# Mutating a minibinder against a methionine sulfoxide reductase

We began with a 79-residue minibinder that laid its second helix across loops and strands of a bacterial peptide-methionine (R)-S-oxide reductase.

Target: MNRRTLLAGFLALPALPVMSRLSLADTHEVGMSFEPLDVPHSFWKDKVSAEAFEVLFEEATERPDSSPLDKVYDAGTYICAACYLPLFRSEDKFDSGTGWPSFTQPIKGHMGTKQDFKLIWPRTEYHCARCGGHQGHVFKDGPPPTGERWCNNGVALRFVPENETLPELRA

Starting binder: MEVFKQFKKEIKAAVEKSIIKPDVPIGDRLNTIIERMSLELGDMKKNGASSEDIESLEELIEIAKNSQLSIIIRYLAEQ

A model of the two together, with the target as the first chain:
């Protein structure tokens, strides 16, 4: 958790030690612990749709405007379609105009990244940190406050409305 | 064809934004447009579009992928 140490050396209080102050307004951290999965990609073939499998485990890109999640702005959580790890919060979703669901940032610690050289311009690929399933690419042309656009394949996500309990992680 | 004109308009807009805000890499503004053009090109080939339309979109993709801003600007002005 996030705390600031103050220069508090003038006071010798017997109370709690001075710690970094946790901001209650810092809603972007989920705080979920998980272990990376050690399963072959074929494990997922009968658990997700064929289209989701191609995106998650064969790095395909869904067609623009093909996912209904592009138009969803209801409050809730976007979880990995394979392993159900929470990946994005609805408050970080924005309309990028690209035809793909887009976010200003992921849930901290829940994405892995790698460089992608499929185009001559290097891209930063990102994937679910738990199952390794490909999710999309992140760019620096996004809106404030992050300046980032996390461009996601909607078929690789599942939306869970805020009034529903998140499913247990799958695997 | 109309989709070709729309992509040229989008590339022009991305280039103009890159001039105004040069701290964002031009590739980050162009990559998603290039991905959309590549998918459209695949559809054109599957649907038997004319060789002229296919070659025109292939050329636009190549210019967007491999050219400095000044070259992209000049290409778009040549309509």
């Amino acid at each position: 958790m996030n705390r600031r140490t103050l220069l508090a050396g003038f006071l010798a209080l017997p109370a709690l030690p001075v710690m970094s102050r946790l901001s209650l307004a810092d809603t972007h951290e989920v705080g979920m612990s998980f272990e990376p999965l050690d399963v072959p990609h074929s494990f997922w073939k009968d658990k997700v749709s064929a289209e989701a499998f191609e995106v998650l485990f064969e790095e395909a890109t869904e067609r623009p405007d093909s996912s209904p999640l592009d138009k969803v702005y209801d409050a809730g959580t976007y979880i990995c379609a394979a392993c159900y790890l929470p990946l994005f919060r609805s408050e970080d979703k924005f309309d990028s105009g690209t035809g793909w669901p887009s976010f200003t940032q992921p849930i901290k610690g829940h994405m892995g990244t790698k460089q992608d050289f499929k185009l001559i311009w290097p891209r930063t690929e990102y994937h679910c940190a738990r199952c390794g399933g490909h999710q999309g690419h992140v760019f620096k042309d996004g809106p404030p406050p992050t300046g980032e656009r996390w461009c996601n394949n909607g078929v690789a996500l599942r939306f869970v409305p805020e009034n529903e309990t998140l499913p247990e992680l799958r695997a | 064809m109309e989709v070709f004109k729309q992509f040229k308009k989008e590339i022009k807009a991305a280039v103009e934004k890159s001039i105004i805000k040069p701290d964002v890499p031009i590739g980050d503004r162009l990559n998603t447009i290039i991905e959309r053009m590549s998918l459209e090109l695949g559809d054109m080939k599957k649907n038997g579009a004319s060789s002229e339309d296919i070659e025109s979109l292939e050329e636009l993709i190549e210019i967007a992928k491999n050219s400095q801003l000044s070259i992209i600007i000049r290409y778009l002005a040549e309509q």

One end of that helix met the target's W121, K140 and D141, and the other reached its W100 and R63. Every structure and effect here was computed, not measured. Each round mutated the incumbent, the best design so far.

## Round 1: I34V+R36E

The binder's I34 rested on target W121, and its R36 on W100. The short version: much worse predicted binding. No reliable pose emerged, so contacts could not tell us which mutation mattered.

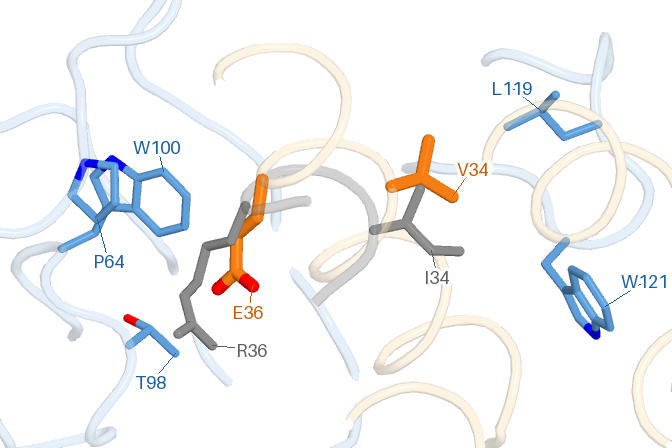
I34V+R36E near target W100 and W121, with old side chains gray, new ones orange and target residues blue. These views use one predicted model apiece and draw its polar contacts as dashes; the text goes by what most predictions agree on, which may be fewer bonds.

## Round 2: D23T

D23, in a binder loop, had no consistent target contact. The D23T variant was a keeper, predicted to bind far better. Threonine only grazed target W121, but the pose shifted: binder V24 reached W121, and binder D28 hydrogen-bonded to it. The benefit was probably indirect.

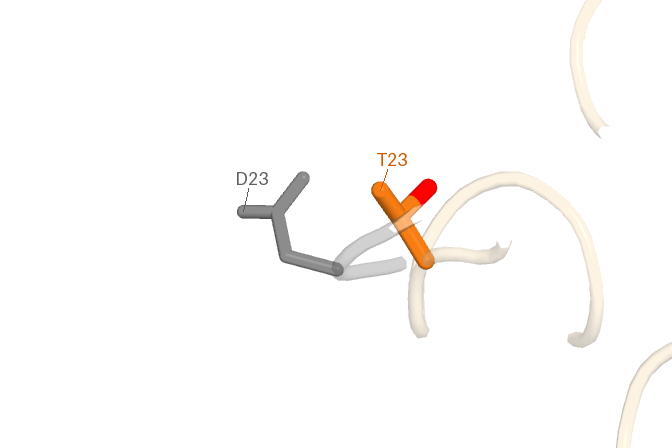
D23T, with the old binder laid onto the new pose and no target residue close enough to draw.

## Round 3: V24A+Q68L

V24 touched target W121 and K140, while Q68, on the third helix, touched W121. Together, the mutations hurt predicted binding. Alanine lost K140, leucine added target I120, and binder N31 lost target R123. We could not assign the cost to either mutation.

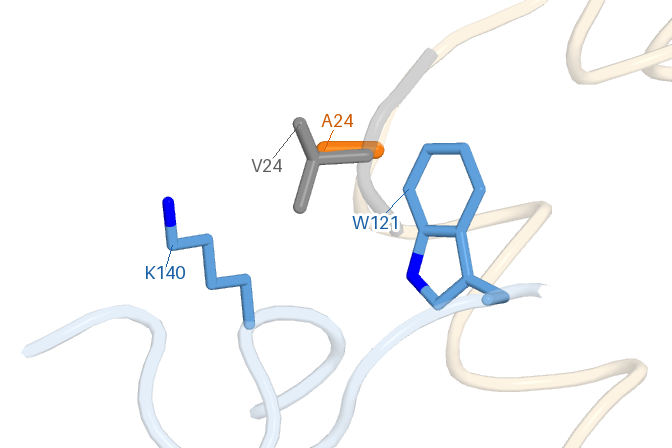
V24A beside target W121 and K140.

## Round 4: N31T+L39F

N31 contacted target L119, W121 and R123; L39 lay against T61, R63 and W100. Here's what the pair did: it raised predicted affinity, and was carried forward. Threonine met target R123 and F139, while phenylalanine extended leucine's reach to E62 and P64. The ring plausibly covered that loop better, though neither mutation was tested alone.

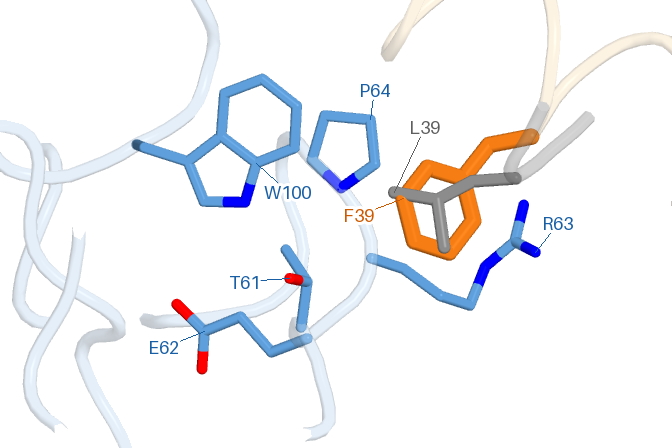
L39F among target T61, E62, R63, P64 and W100.

## Round 5: T32E

T32 sat against target T98 and W100 and hydrogen-bonded to R149. Relative to the incumbent, T32E was predicted to bind worse. Glutamate lost W100 and the hydrogen bond, and formed no salt bridge with R149. Apparently a compact hydroxyl side chain fitted better than a long acid.

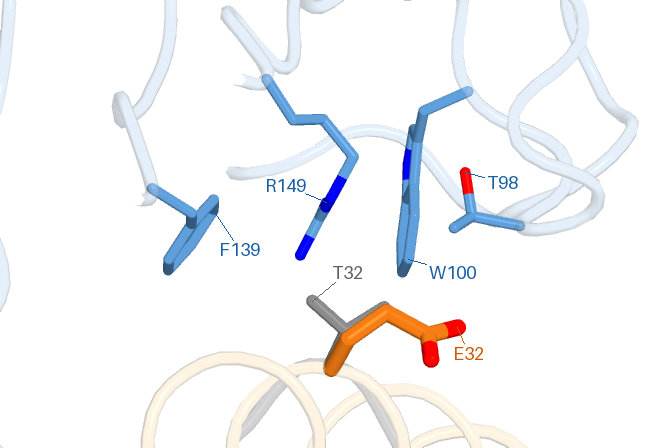
T32E near target T98, W100, F139 and R149.

## Round 6: T31V+L69F

T31 touched target R123 and F139, and L69 touched I120. In short, modelled binding was worse. Valine added target L119 and W121, but phenylalanine made no lasting contact. Binder D28 also lost its hydrogen bond to W121, and binder R29 its salt bridge to D141. Those losses may have outweighed the gains.

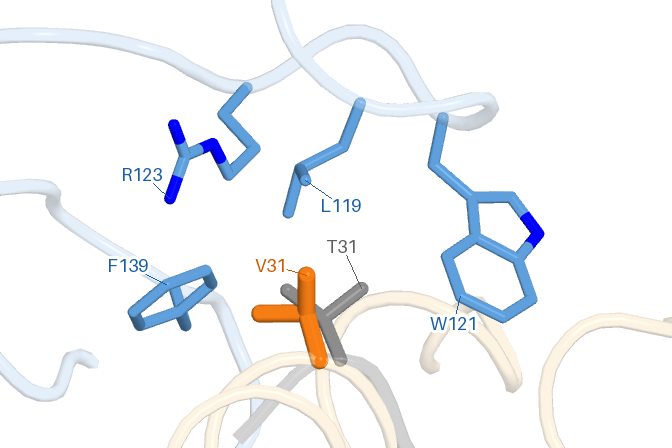
T31V among target L119, W121, R123 and F139.

## Round 7: D43N+I71V

D43 formed a salt bridge with target R63, and I71 leaned on W121. This variant brought no predicted gain or loss. Asparagine only brushed R63, while valine still reached W121, suggesting that the salt bridge was dispensable.

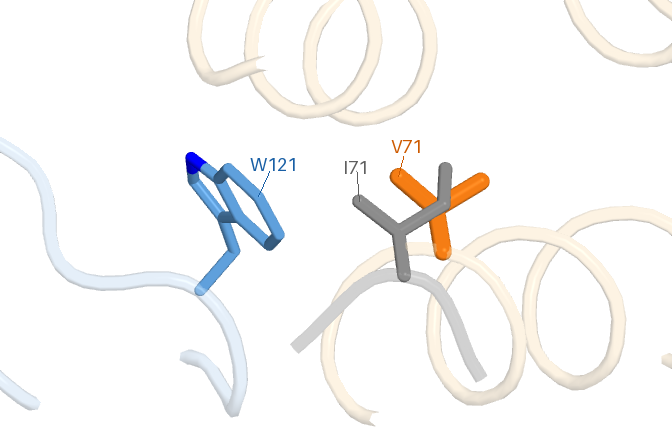
I71V beside target W121.

## Round 8: E35P

E35 paired with target R123 through a salt bridge. The mutation badly hurt predicted binding. Proline lost that bridge and touched target W100. Lacking a backbone amide hydrogen, it may have distorted the main binding helix.

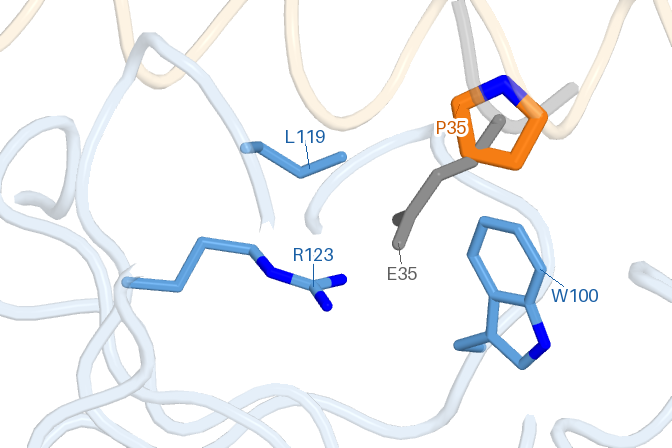
E35P near target W100, L119 and R123.

## Round 9: G27Y

G27 scarcely reached target W121. What did tyrosine do? It left predicted affinity about unchanged. Its ring met W121, as did binder V24 and Y75, but D28 lost its hydrogen bond there and binder T31 and T32 lost target R123 and R149, respectively. Gains and losses perhaps cancelled.

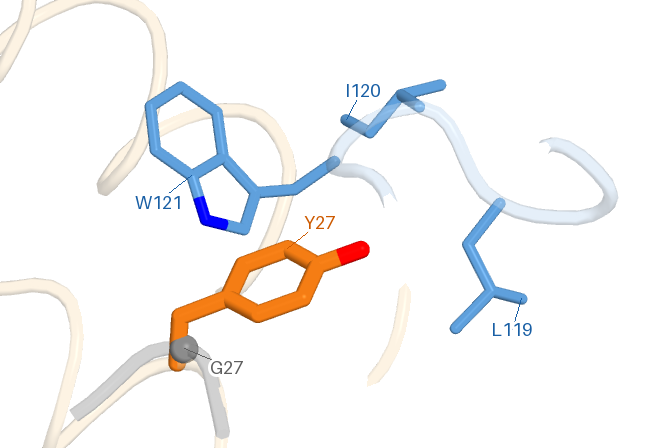
G27Y near target L119, I120 and W121.

## Round 10: P25E

P25 rested against target K140 and D141. Compared with the incumbent, P25E was expected to bind about the same. Glutamate kept both contacts without forming a salt bridge to the lysine, so its charge seemed to add little.

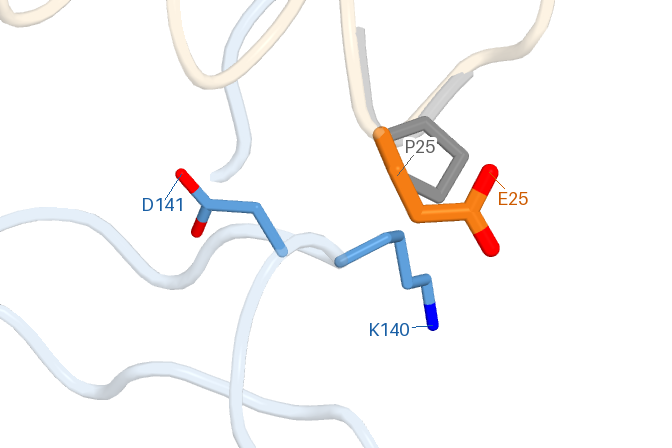
P25E beside target K140 and D141.

## Round 11: R36Q

R36 touched target T98 and W100, hydrogen-bonded to the T98 backbone and formed a salt bridge with D65. The short version: no predicted change. Glutamine gave up the bridge but kept the hydrogen bond and W100, which apparently sufficed.

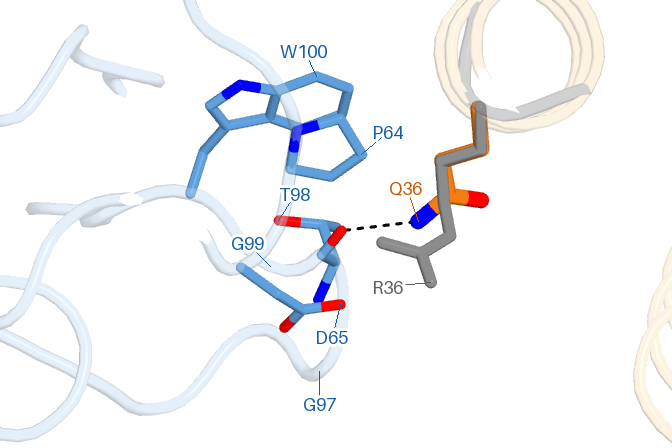
R36Q near target D65, T98 and W100.

## Round 12: E35Q

We returned to E35 and its salt bridge with target R123. The E35Q variant was predicted neither to gain nor to lose. Glutamine lay against target W100 without the bridge, suggesting that proline's trouble had not been the missing charge.

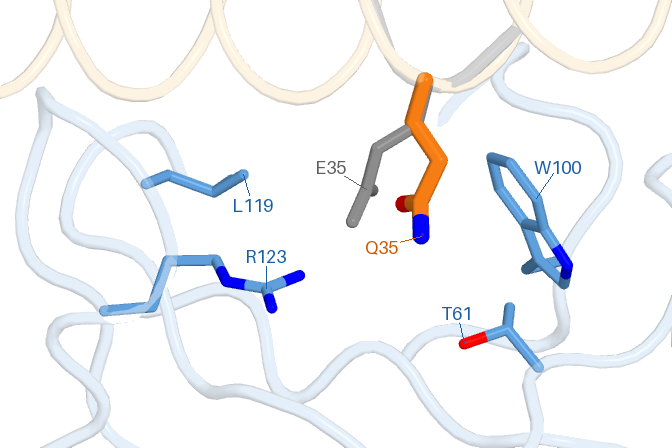
E35Q near target T61, W100, L119 and R123.

## Round 13: E35S

Next, serine replaced that same partner of target R123. It neither helped nor hurt predicted binding. Serine only skimmed target W100, and binder T32 lost some contact with R149. With even a short side chain tolerated, backbone disruption remained the likeliest explanation for proline.

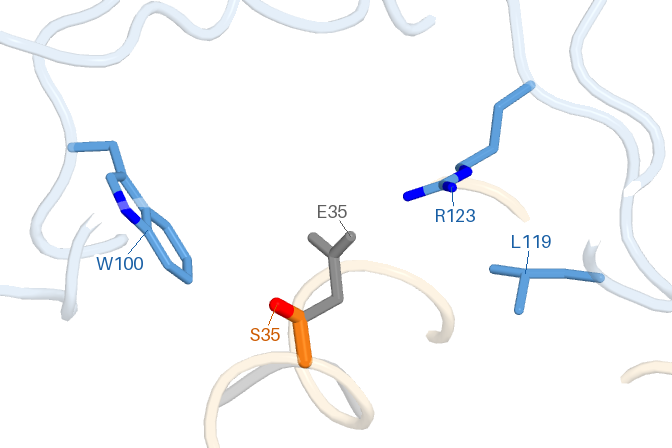
E35S near target W100, L119 and R123.

## Round 14: G27L

G27 still offered target W121 almost nothing. Here's what leucine did: it raised predicted affinity, giving us a new incumbent. It settled against W121, joined by binder V24 and Y75, while binder Q68 and I71 let go and T31 lost target F139. Unlike tyrosine, leucine preserved D28's hydrogen bond to W121, perhaps because it covered the tryptophan without crowding its neighbours.

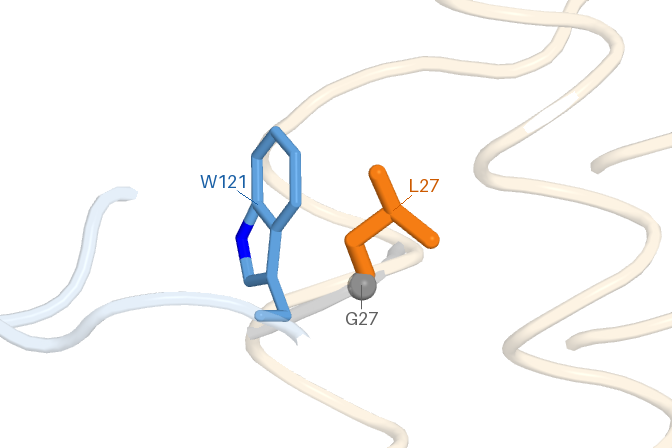
G27L beside target W121.

## Round 15: R29Y

R29 held target D141 through a salt bridge and a hydrogen bond to its backbone. Relative to the incumbent, R29Y was predicted to bind about as well. Tyrosine lay against D141 and hydrogen-bonded through its own backbone, possibly compensating for the lost bridge.

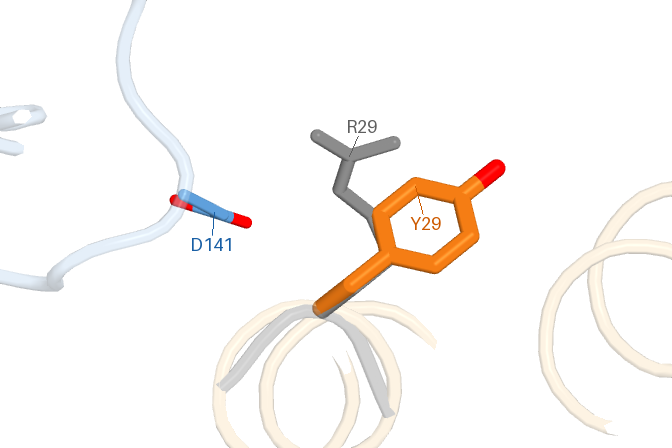
R29Y beside target D141.

## Round 16: D28N

D28 touched target F139 and hydrogen-bonded to W121 and the K140 backbone. In brief, computed binding hardly changed. Asparagine kept F139 and the K140 bond, though it and binder V24 both lost W121. The W121 hydrogen bond therefore looked optional, weakening it as an explanation for earlier rounds.

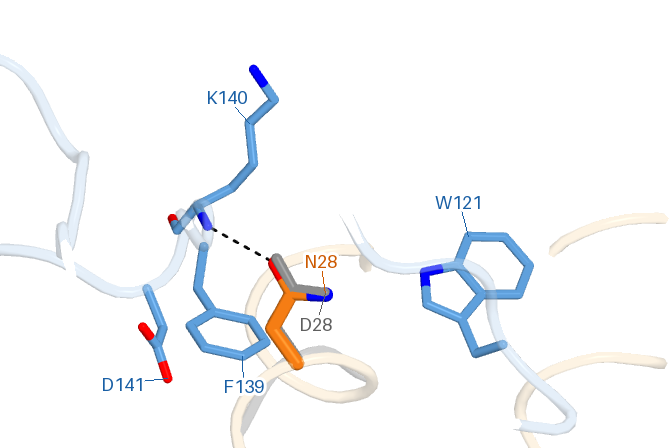
D28N among target W121, F139, K140 and D141.

## Round 17: R36N+Y75F

R36 lay against target T98 and W100, and Y75 against W121. This variant showed no predicted gain or loss. Asparagine touched W100 and hydrogen-bonded to the T98 backbone, while phenylalanine kept W121. Neither arginine's charge nor tyrosine's hydroxyl seemed necessary.

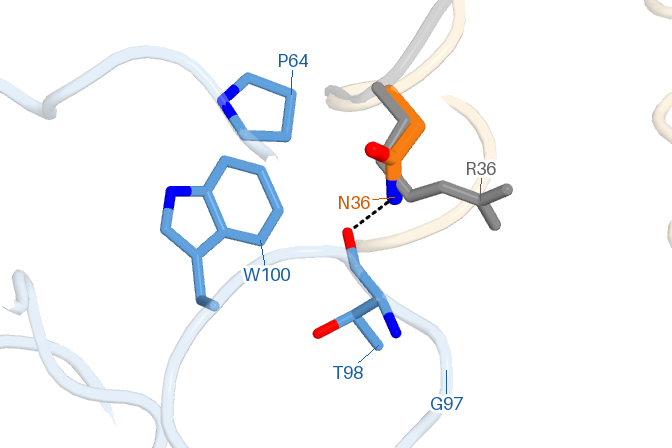
R36N near target P64, G97, T98 and W100.

## Round 18: V24A

V24 contacted target W121 and K140. On its own, V24A neither helped nor hurt predicted binding, although alanine only grazed both. That cast suspicion on Q68L in round 3, but the incumbent had since changed, leaving the question open.

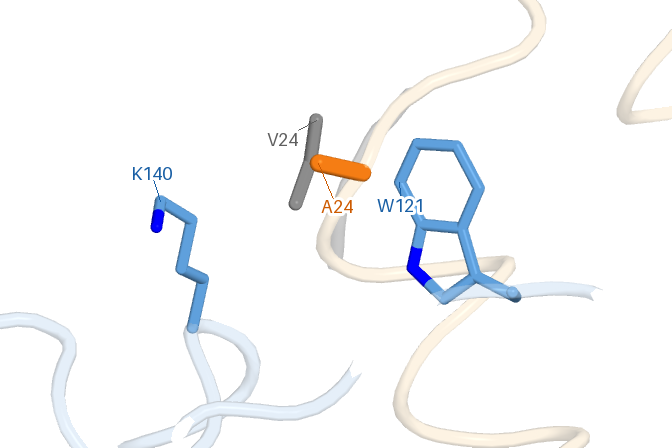
V24A near target W121 and K140.

## The resulting design

The best design carried D23T+G27L+N31T+L39F. It had a confidently modelled interface and was predicted to bind far better than the start.

Final binder: MEVFKQFKKEIKAAVEKSIIKPTVPILDRLTTIIERMSFELGDMKKNGASSEDIESLEELIEIAKNSQLSIIIRYLAEQ

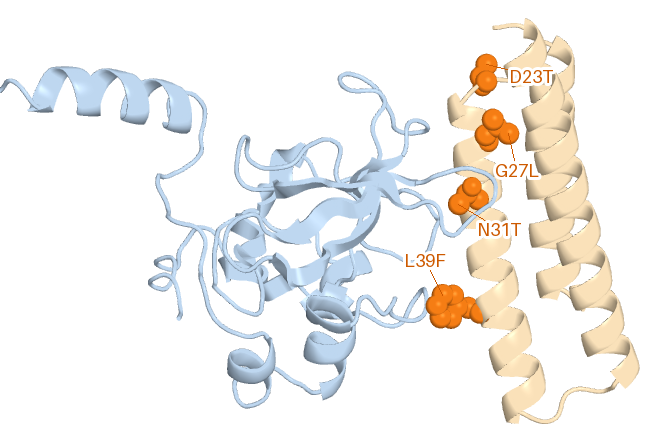
The whole final complex, with the target pale blue, the binder pale orange and side chains that differ from the start as orange spheres.

## What this target wanted

The predictions favored hydrophobic cover at both ends of the binding helix. Target W121 suited leucine at binder position 27, where tyrosine gained nothing, with binder I72 and Y75 alongside. The target's T61–P64 loop and W100 accommodated phenylalanine at binder 39, which helped in combination with threonine at 31.

Between those ends, the models favored threonine at binder 32, hydrogen-bonded to target R149, and accepted aspartate or asparagine at 28, bonded to the target's K140 backbone. Threonine in place of aspartate at binder 23 brought a large predicted gain, probably through the pose. Individual salt bridges from binder 29, 35, 36 and 43 appeared replaceable.

Above all, the predictions argued against proline at binder 35 and the I34V+R36E pair. They also disfavored glutamate at 32, V24A+Q68L and T31V+L69F.